The target is a DUF1857 family protein from Chitinivorax.

Target sequence: MRFEHVIVINDPGHPLATPLTVNQVWQGLLLRARAPQLFMQGVERISVDESSDVLLREMLLGQLLVRDRIHLQAPHRLHFETEPSDQHPGGQLVVTIEAPTAETLIVRFVYDTPHDESAEGEEAQLLGYLKAAYQANDVDAVRRIRELAAAGKLDE

Starting minibinder: GLSSSSEREIAFFIRNYLRRYAKLKEEYSEDPEKFKEEYGYTPEVEPFIFQSEDELEEDISAIISLLKRLQNRIKKRKKQ

Modelled complex:
């Protein structure tokens, strides 16, 4: 199951939200990767081992042990590789900060999961809600990033 | 069929999604324009927040039933 989700950060046609810089968004996404418990409920026992531009992350989502390899390409790209196990099917997430114009800023979330897109009935319904949950978590994360930026916590 | 690892993943994220719903509904009720315009929540991302009371009860009951059936399958696998 592959899908993408684009969140507009800066929109010159809709200026109700305070604009963010690429660095503020980057620092927010890094914080989410390093301290996911600040962005989502149910995250426990986080272990992060950072070497160069790779994070090796282990965390407990409820009873679900999740192990990630996260490749960092500052200041615009994170690539999460989740290890498949008996507790998580694995998958990939690529997060990119993009500036289509000088006044526009977006974040693109590209999910690639091992789930079968040809599923039907109850399985299709469950996968539909899983997708909605991932997308909702991304909107929540951007909201949190805006709050942190407004508090002056995402400046270098 | 869903694999055991897929069922565990789905159960966590759907449960987490339902837990956050009540807080978001409260925030939406306090300031609907801020919720939409400043925070960027939309009907596509939060279908339950923007529904009528009758539609909400039906949709929430459906997702809770799905989650309960999923959790029962997970429990049965642990006993085997």
């Amino acid at each position: 199951m592959r899908f993408e989700h684009v969140i507009v950060i800066n929109d010159p046609g809709h200026p109700l939200a305070t604009p963010l810089t690429v660095n503020q968004v980057w620092q927010g996404l890094l914080l989410r990767a390093r301290a996911p418990q600040l962005f989502m409920q149910g995250v426990e026992r986080i272990s992060v081992d950072e070497s160069s531009d790779v994070l090796l992350r282990e965390m407990l989502l409820g009873q679900l042990l999740v192990r990630d390899r996260i490749h960092l390409q500052a200041p615009h790209r994170l690539h999460f590789e989740t290890e498949p196990s008996d507790q998580h099917p694995g998958g990939q997430l690529v997060v990119t900060i993009e500036a289509p114009t000088a006044e526009t800023l977006i974040v693109r979330f590209v999910y690639d999961t091992p789930h079968d897109e040809s599923a039907e009935g109850e399985e299709a319904q469950l996968l539909g809600y899983l997708k909605a949950a991932y997308q909702a978590n991304d909107v929540d994360a951007v909201r949190r990033i805006r709050e942190l930026a407004a508090a002056g916590k995402l400046d270098e | 069929g869903l694999s055991s690892s897929s069922e565990r993943e789905i159960a966590f994220f759907i449960r987490n999604y339902l837990r956050r719903y009540a807080k978001l509904k409260e925030e939406y009720s306090e300031d609907p324009e801020k919720f939409k315009e400043e925070y960027g929540y939309t009907p596509e991302v939060e279908p339950f927040i923007f529904q009528s009371e009758d539609e909400l009860e039906e949709d929430i009951s459906a997702i809770i039933s799905l989650l309960k059936r999923l959790q029962n399958r997970i429990k049965k696998r642990k006993k085997q």

Every structure here is computed, and every statement about binding is inferred from those models rather than measured.

The first step combines E37Y in binder helix 2 with Y41N and K78T, and predicted affinity is essentially unchanged. In the loop after helix 2, Asn41 gives up the tyrosine's contacts with target Val139, Asp140 and Arg143 and reaches His14 and Leu16 instead. Tyr37 only grazes target Leu16, and Thr78 in helix 4 loses the hydrogen bond to target Gln63. The starting design remains the baseline.

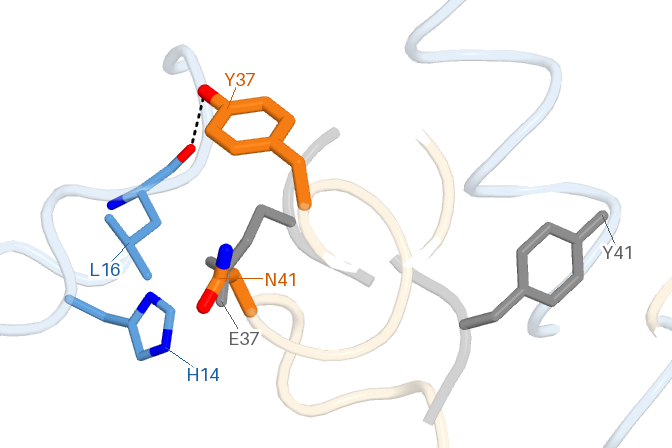
Y41N and E37Y near target His14 and Leu16, with the old binder laid onto the new pose, old side chains in gray, new ones in orange and target residues in blue. Here and below, any dashes link polar atoms that lie close in one sampled model; the text follows the consensus of the predictions, so the two can differ.

With F12T, F13Y and N16V in helix 1 and R73L in helix 4, the design is expected to be a weaker binder. Thr12 keeps target Leu61 but, like Tyr13, loses Met40. Val16 cannot make the asparagine's hydrogen bond to the backbone of target Gln41, and Leu73 forfeits a salt bridge to target Glu122. Thinner cover of a hydrophobic patch and the lost polar links may both contribute.

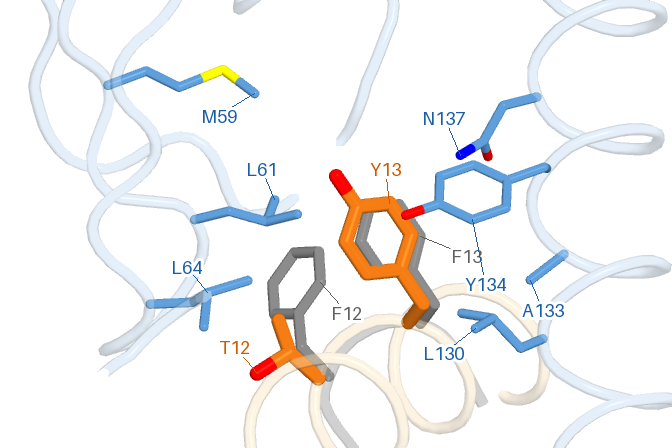
F13Y and F12T with target Leu61, Leu64, Leu130 and Tyr134.

The next swaps, S6N, E38D and L66M, weaken the modelled interaction. Asn6 in helix 1 lacks the serine's hydrogen bond to target His115, and Met66 in helix 4 trades target Tyr129 for Leu126. Asp38 in helix 2 gains a backbone hydrogen bond with target Arg146, apparently too little to compensate.

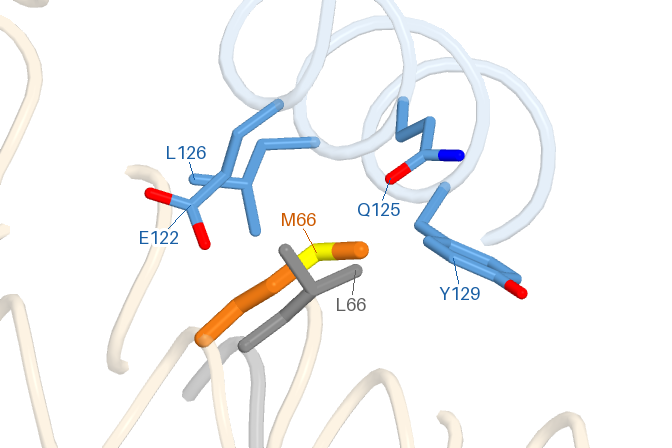
L66M with target Glu122, Gln125, Leu126 and Tyr129.

R20K, E37W and Y39K together rank worse. Lys20 in helix 1 preserves the salt bridge to target Asp140, and Trp37 still touches target Leu16. The clearer loss is in helix 2, where Tyr39 lay against target Arg143 and Lys39 makes no lasting contact. A positive side chain is plausibly a poor replacement for a ring beside arginine.

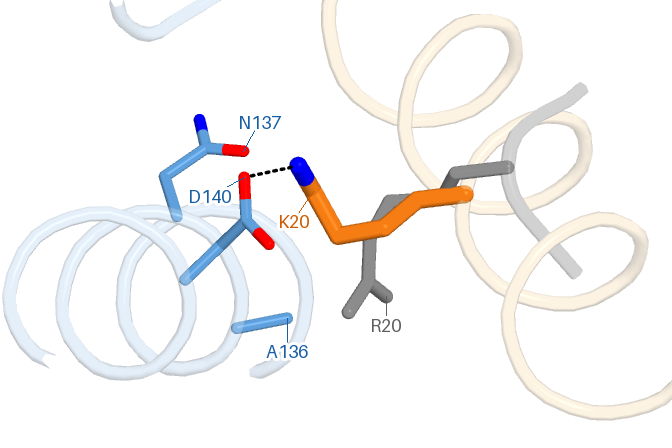
R20K with target Ala136, Asn137 and Asp140.

Predicted affinity also decreases with S5P, L24M and Y39W. Near the start of helix 1, Pro5 stays against the target loop at Asp86, His88 and Pro89 but loses Gln87. Met24 drops a faint contact with target Arg143, while Trp39 keeps that arginine and adds Asp140. These modest changes do not clearly explain the result.

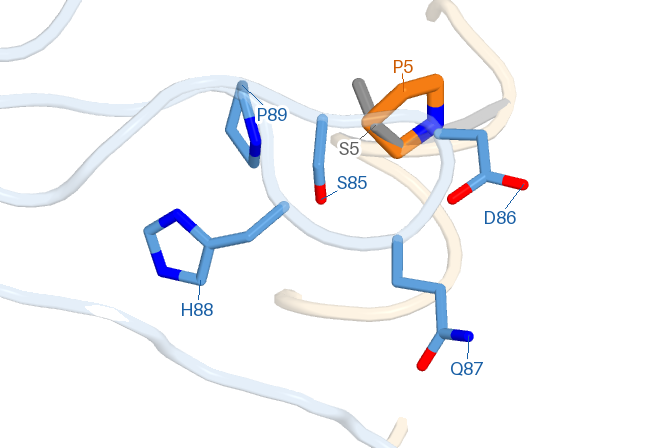
S5P beside the target loop from Ser85 to Pro89.

A step carrying S5W, F13V and L70T is expected to reduce affinity sharply. The pose shifts, and Trp5 leaves the serine's site for target His115, Glu123 and nearby leucines, perhaps because the ring cannot fit against the loop. Val13 no longer reaches target Met40, Leu61 or Tyr134, and Thr70 in helix 4 lets go of target Leu126. Binder Ser6 also loses its hydrogen bond to target His115.

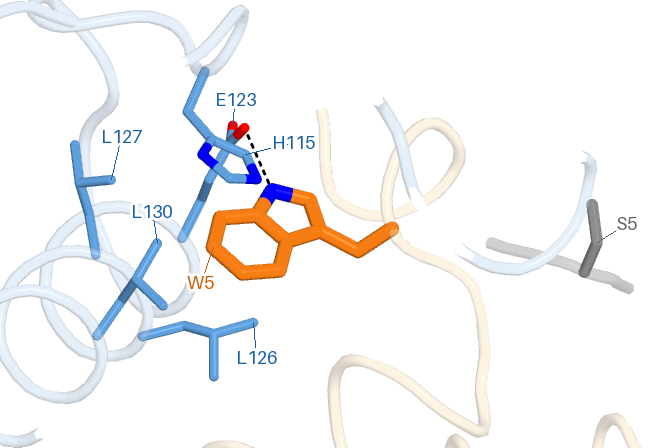
S5W with target His115, Glu123, Leu126, Leu127 and Leu130, the old binder laid onto the new pose.

The design with N16Y in helix 1 and V45H and E46M in helix 3 ranks worse. Tyr16 meets target Met40 and hydrogen-bonds to Asn137 and Asp140, and Met46 removes a negative charge near that aspartate. However, His45 abandons target Ala136 and Val139, and the pose moves, bringing binder Arg20 close to the like-charged target Arg143. Attractive local contacts may not pay for a rearranged interface.

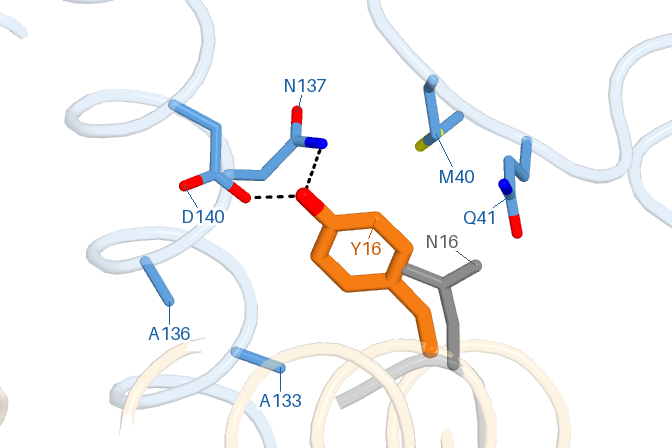
N16Y with target Met40, Asn137 and Asp140.

F13Y, N16Q, I63Y and R69H give what is expected to be a weaker binder. Tyr13 keeps target Leu130 and Tyr134 but loses Met40 and Leu61, suggesting that its hydroxyl suits this greasy site poorly. Gln16 retains the hydrogen bond to target Gln41. In helix 4, Tyr63 stays on target Tyr129, while His69 reduces a salt bridge with target Glu122 to a hydrogen bond.

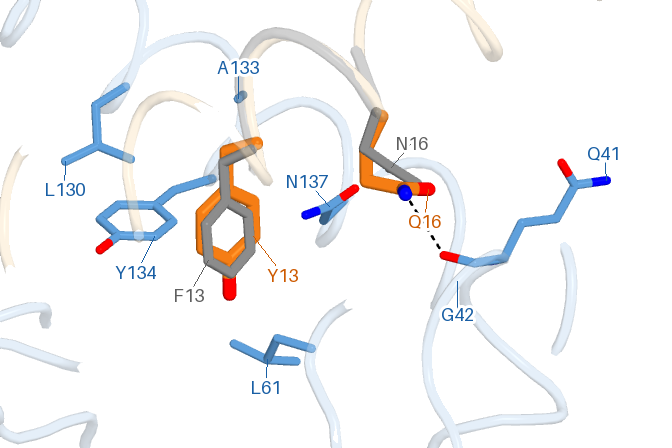
F13Y and N16Q with target Gln41, Leu130, Ala133 and Tyr134.

The modelled interaction gets weaker with F13M, Y39W and L70A. Met13 is hydrophobic, yet it too misses target Met40 and Leu61, which hints that the phenylalanine's shape matters. Trp39 contacts target Val139 and Arg143. Ala70 is too short to reach target Leu126, and the neighboring binder Arg73 loses its salt bridge to target Glu122.

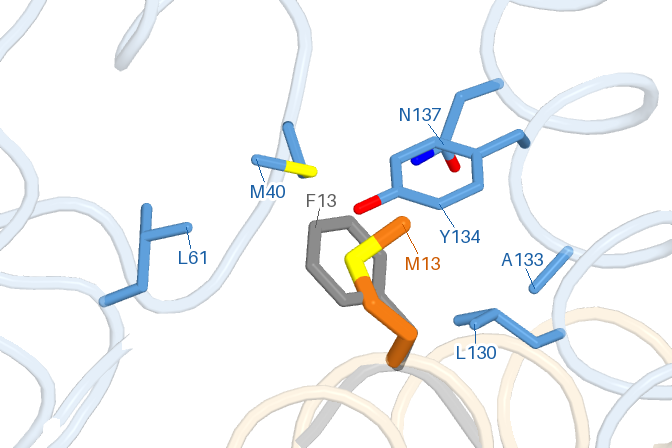
F13M with target Met40, Leu61, Leu130, Ala133 and Tyr134.

With L2V, I10L, Y17A and R20S, predicted affinity decreases steeply. Val2, in the opening loop, touches target Glu123 without the earlier backbone hydrogen bond. In helix 1, Leu10 keeps target Leu126 and Leu130 and adds Tyr129, but Ala17 loses target Ala136 and Ser20 cannot form the salt bridge to Asp140. Shortening these two side chains probably leaves the facing target helix poorly covered.

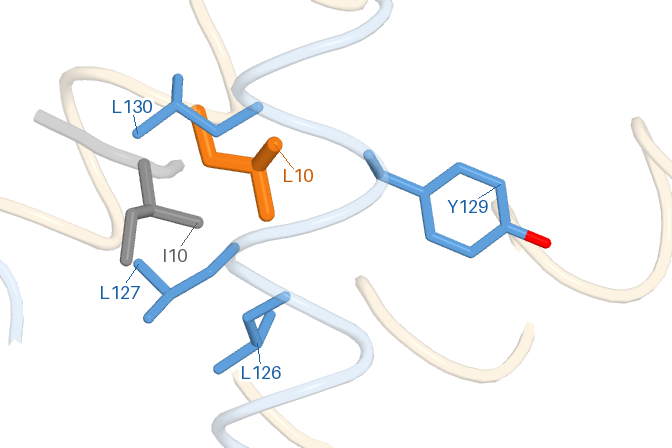
I10L with target Leu126, Leu127, Tyr129 and Leu130.

The combination of E38K, Y39I and R73I ranks worse. In helix 2, Lys38 and Ile39 only brush target Arg143, whose salt bridge with binder Glu27 also disappears. Ile73 gives up the charge pair with target Glu122. The design seems to surrender contacts at both sites for little in return.

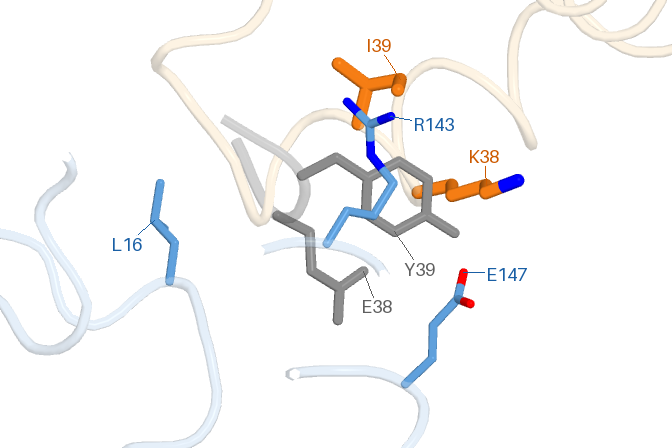
Y39I and E38K with target Leu16, Arg143 and Glu147.

S5A, R8L and K23R in helix 1, together with G40A in the loop after helix 2, are expected to enhance affinity. Ala5, small and helix-friendly, sits against target His88 and Pro89, while Leu8 remains as peripheral as the arginine was. Arg23 forms a salt bridge with target Asp140 that the lysine did not. Ala40 skims target Leu16, and binder Tyr41 now reaches target His14. The new charge pair is a plausible contributor, though no swap is isolated. This design becomes the baseline.

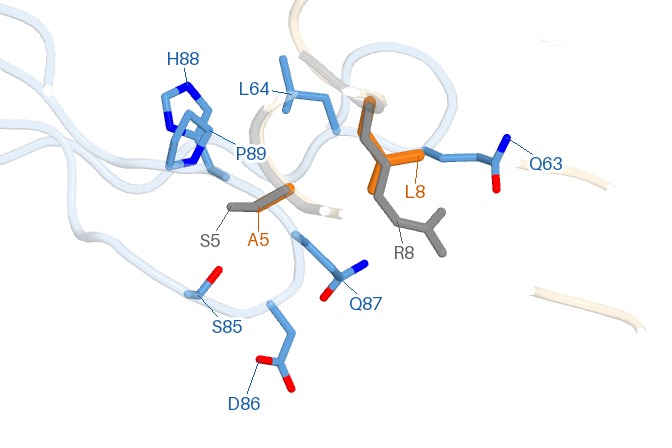
S5A and R8L with target Gln63, Leu64 and the loop from Ser85 to Pro89.

Adding A5N, E9Y, I10V and E37Y makes the modelled interaction much weaker. Asn5 hydrogen-bonds to the target loop, and Tyr37 to the backbone of target Leu16 and Ala17. In helix 1, though, Tyr9 keeps the glutamate's hydrogen bond to target Tyr134 but loses the one to His115, and Val10 scarcely reaches target Leu126 and Leu130. Gains at the rim apparently cannot offset losses at the center.

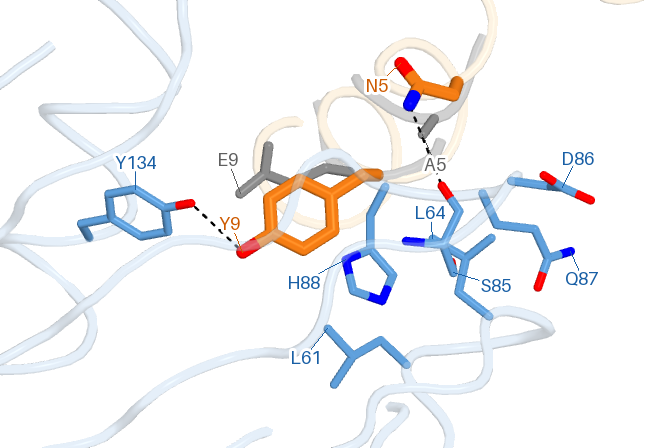
E9Y and A5N with target Leu61, Leu64, Tyr134 and the loop from Ser85 to His88.

Predicted affinity increases with I10M, N16L and A62F. The longer, flexible Met10 holds target Leu126 and Leu130 and extends to Leu127. Leu16 exchanges the hydrogen bond to target Gln41 for nonpolar contact with Met40. In helix 4, Phe62 lies against target Gln125 and Tyr129, which the alanine did not reach. Broader hydrophobic cover seems to outweigh lost polar links, including binder Glu27's salt bridge to target Arg143. All three swaps enter the baseline.

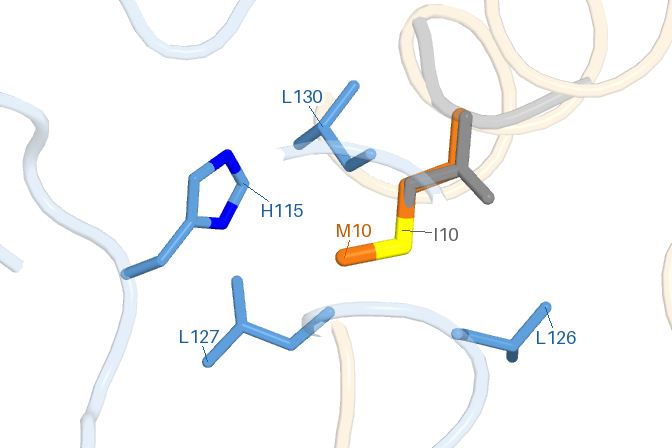
I10M with target His115, Leu126, Leu127 and Leu130.

A design with S6A, R20L and D59E is expected to be a stronger binder. Ala6, like the baseline's serine, has only glancing contact with target Pro89 and His115. Leu20 loses the salt bridge to target Asp140 but fits along Ala136, Asn137 and Asp140, and binder Arg23 still supplies a countercharge. In helix 4, Glu59 hydrogen-bonds to target Tyr129, likely thanks to its extra length. The baseline takes on these swaps.

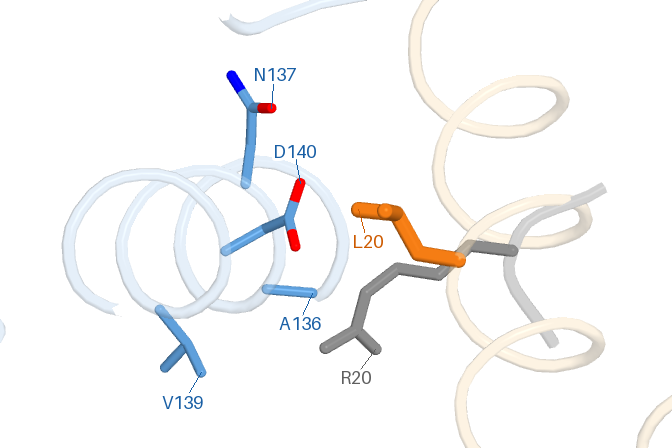
R20L with target Ala136, Asn137, Val139 and Asp140.

L8M, Y17F and E44R rank far worse. Met8 keeps target Gln87 but loses Gln63, and Phe17 touches the same residues as the tyrosine. In helix 3, Glu44 had hydrogen-bonded to target His5 and touched Val139, whereas Arg44 leaves both for Ala132. Binder Phe12 also slips off target Met40. The charge reversal is a reasonable suspect, but a role for the missing hydroxyl cannot be excluded.

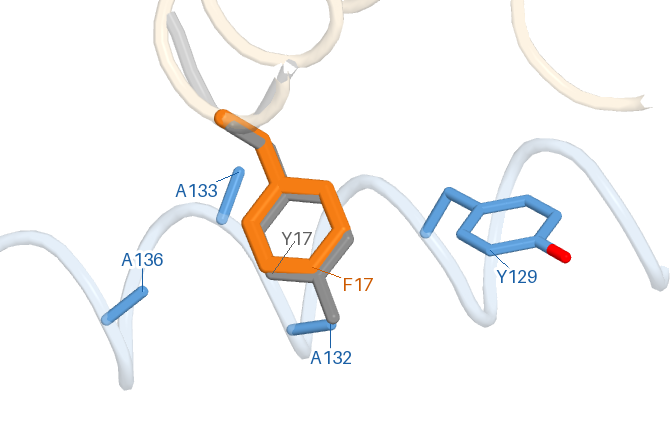
Y17F with target Tyr129, Ala132, Ala133 and Ala136.

The swaps L2R, Y17Q and L20R are expected to reduce affinity. Arg2 loses the leucine's contact with target Glu123 despite its opposite charge. Gln17 retains only target Ala133 from the surface the tyrosine covered, losing Tyr129, Ala132 and Ala136. Arg20 restores the salt bridge to target Asp140 but loses Asn137, and the charge pair seems not to compensate for the reduced packing.

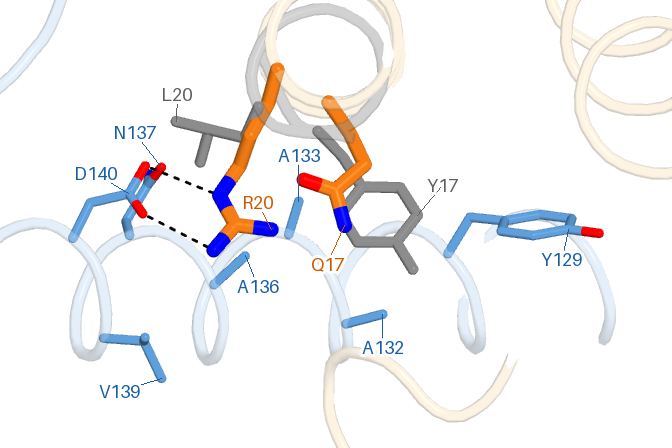
L20R and Y17Q with target Tyr129, Ala132, Ala133, Ala136, Asn137 and Asp140.

The best design overall carries S5A, S6A, R8L, I10M, N16L, R20L, K23R, G40A, D59E and A62F. It ranks far better than the start, and its interface is predicted with confidence.

Final sequence: GLSSAAELEMAFFIRLYLRLYARLKEEYSEDPEKFKEEYAYTPEVEPFIFQSEDELEEEISFIISLLKRLQNRIKKRKKQ

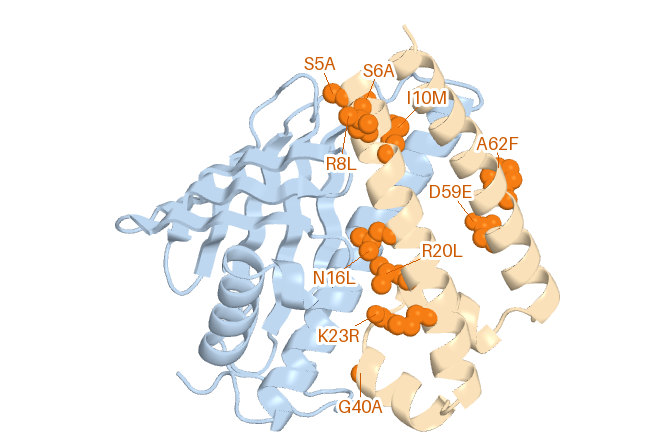
The final complex, with the target in pale blue, the binder in pale orange and side chains that differ from the start as orange spheres.

Because swaps always come in groups, the preferences at single positions are inferences. The predictions favor a largely hydrophobic face on binder helix 1. Met10 covers target Leu126, Leu127 and Leu130, with Ile14 alongside, while Phe12 and Phe13 fill the patch formed by target Met40, Leu61, Leu64 and Tyr134. Leu16, Tyr17 and Leu20 continue that face past target Ala133, Ala136 and Asn137. From helix 4, Phe62, Ile63, Leu66 and Leu70 enclose target Leu126 and Tyr129, and binder Tyr39 suits target Arg143.

The favored polar partners are binder Glu9 for target His115 and Tyr134, Arg23 for Asp140, Glu44 for His5, Glu59 for Tyr129, and Arg69 and Arg73 for Glu122. Binder position 5 does best with a small alanine against target His88 and Pro89.

The models argue against bulk at binder position 5, replacing Phe13 or Tyr17 even conservatively, shortening positions 10 or 70, and removing or reversing the charges at 9, 44, 69 and 73. They also suggest that an added hydrogen bond or salt bridge is seldom worth a loss of central hydrophobic packing.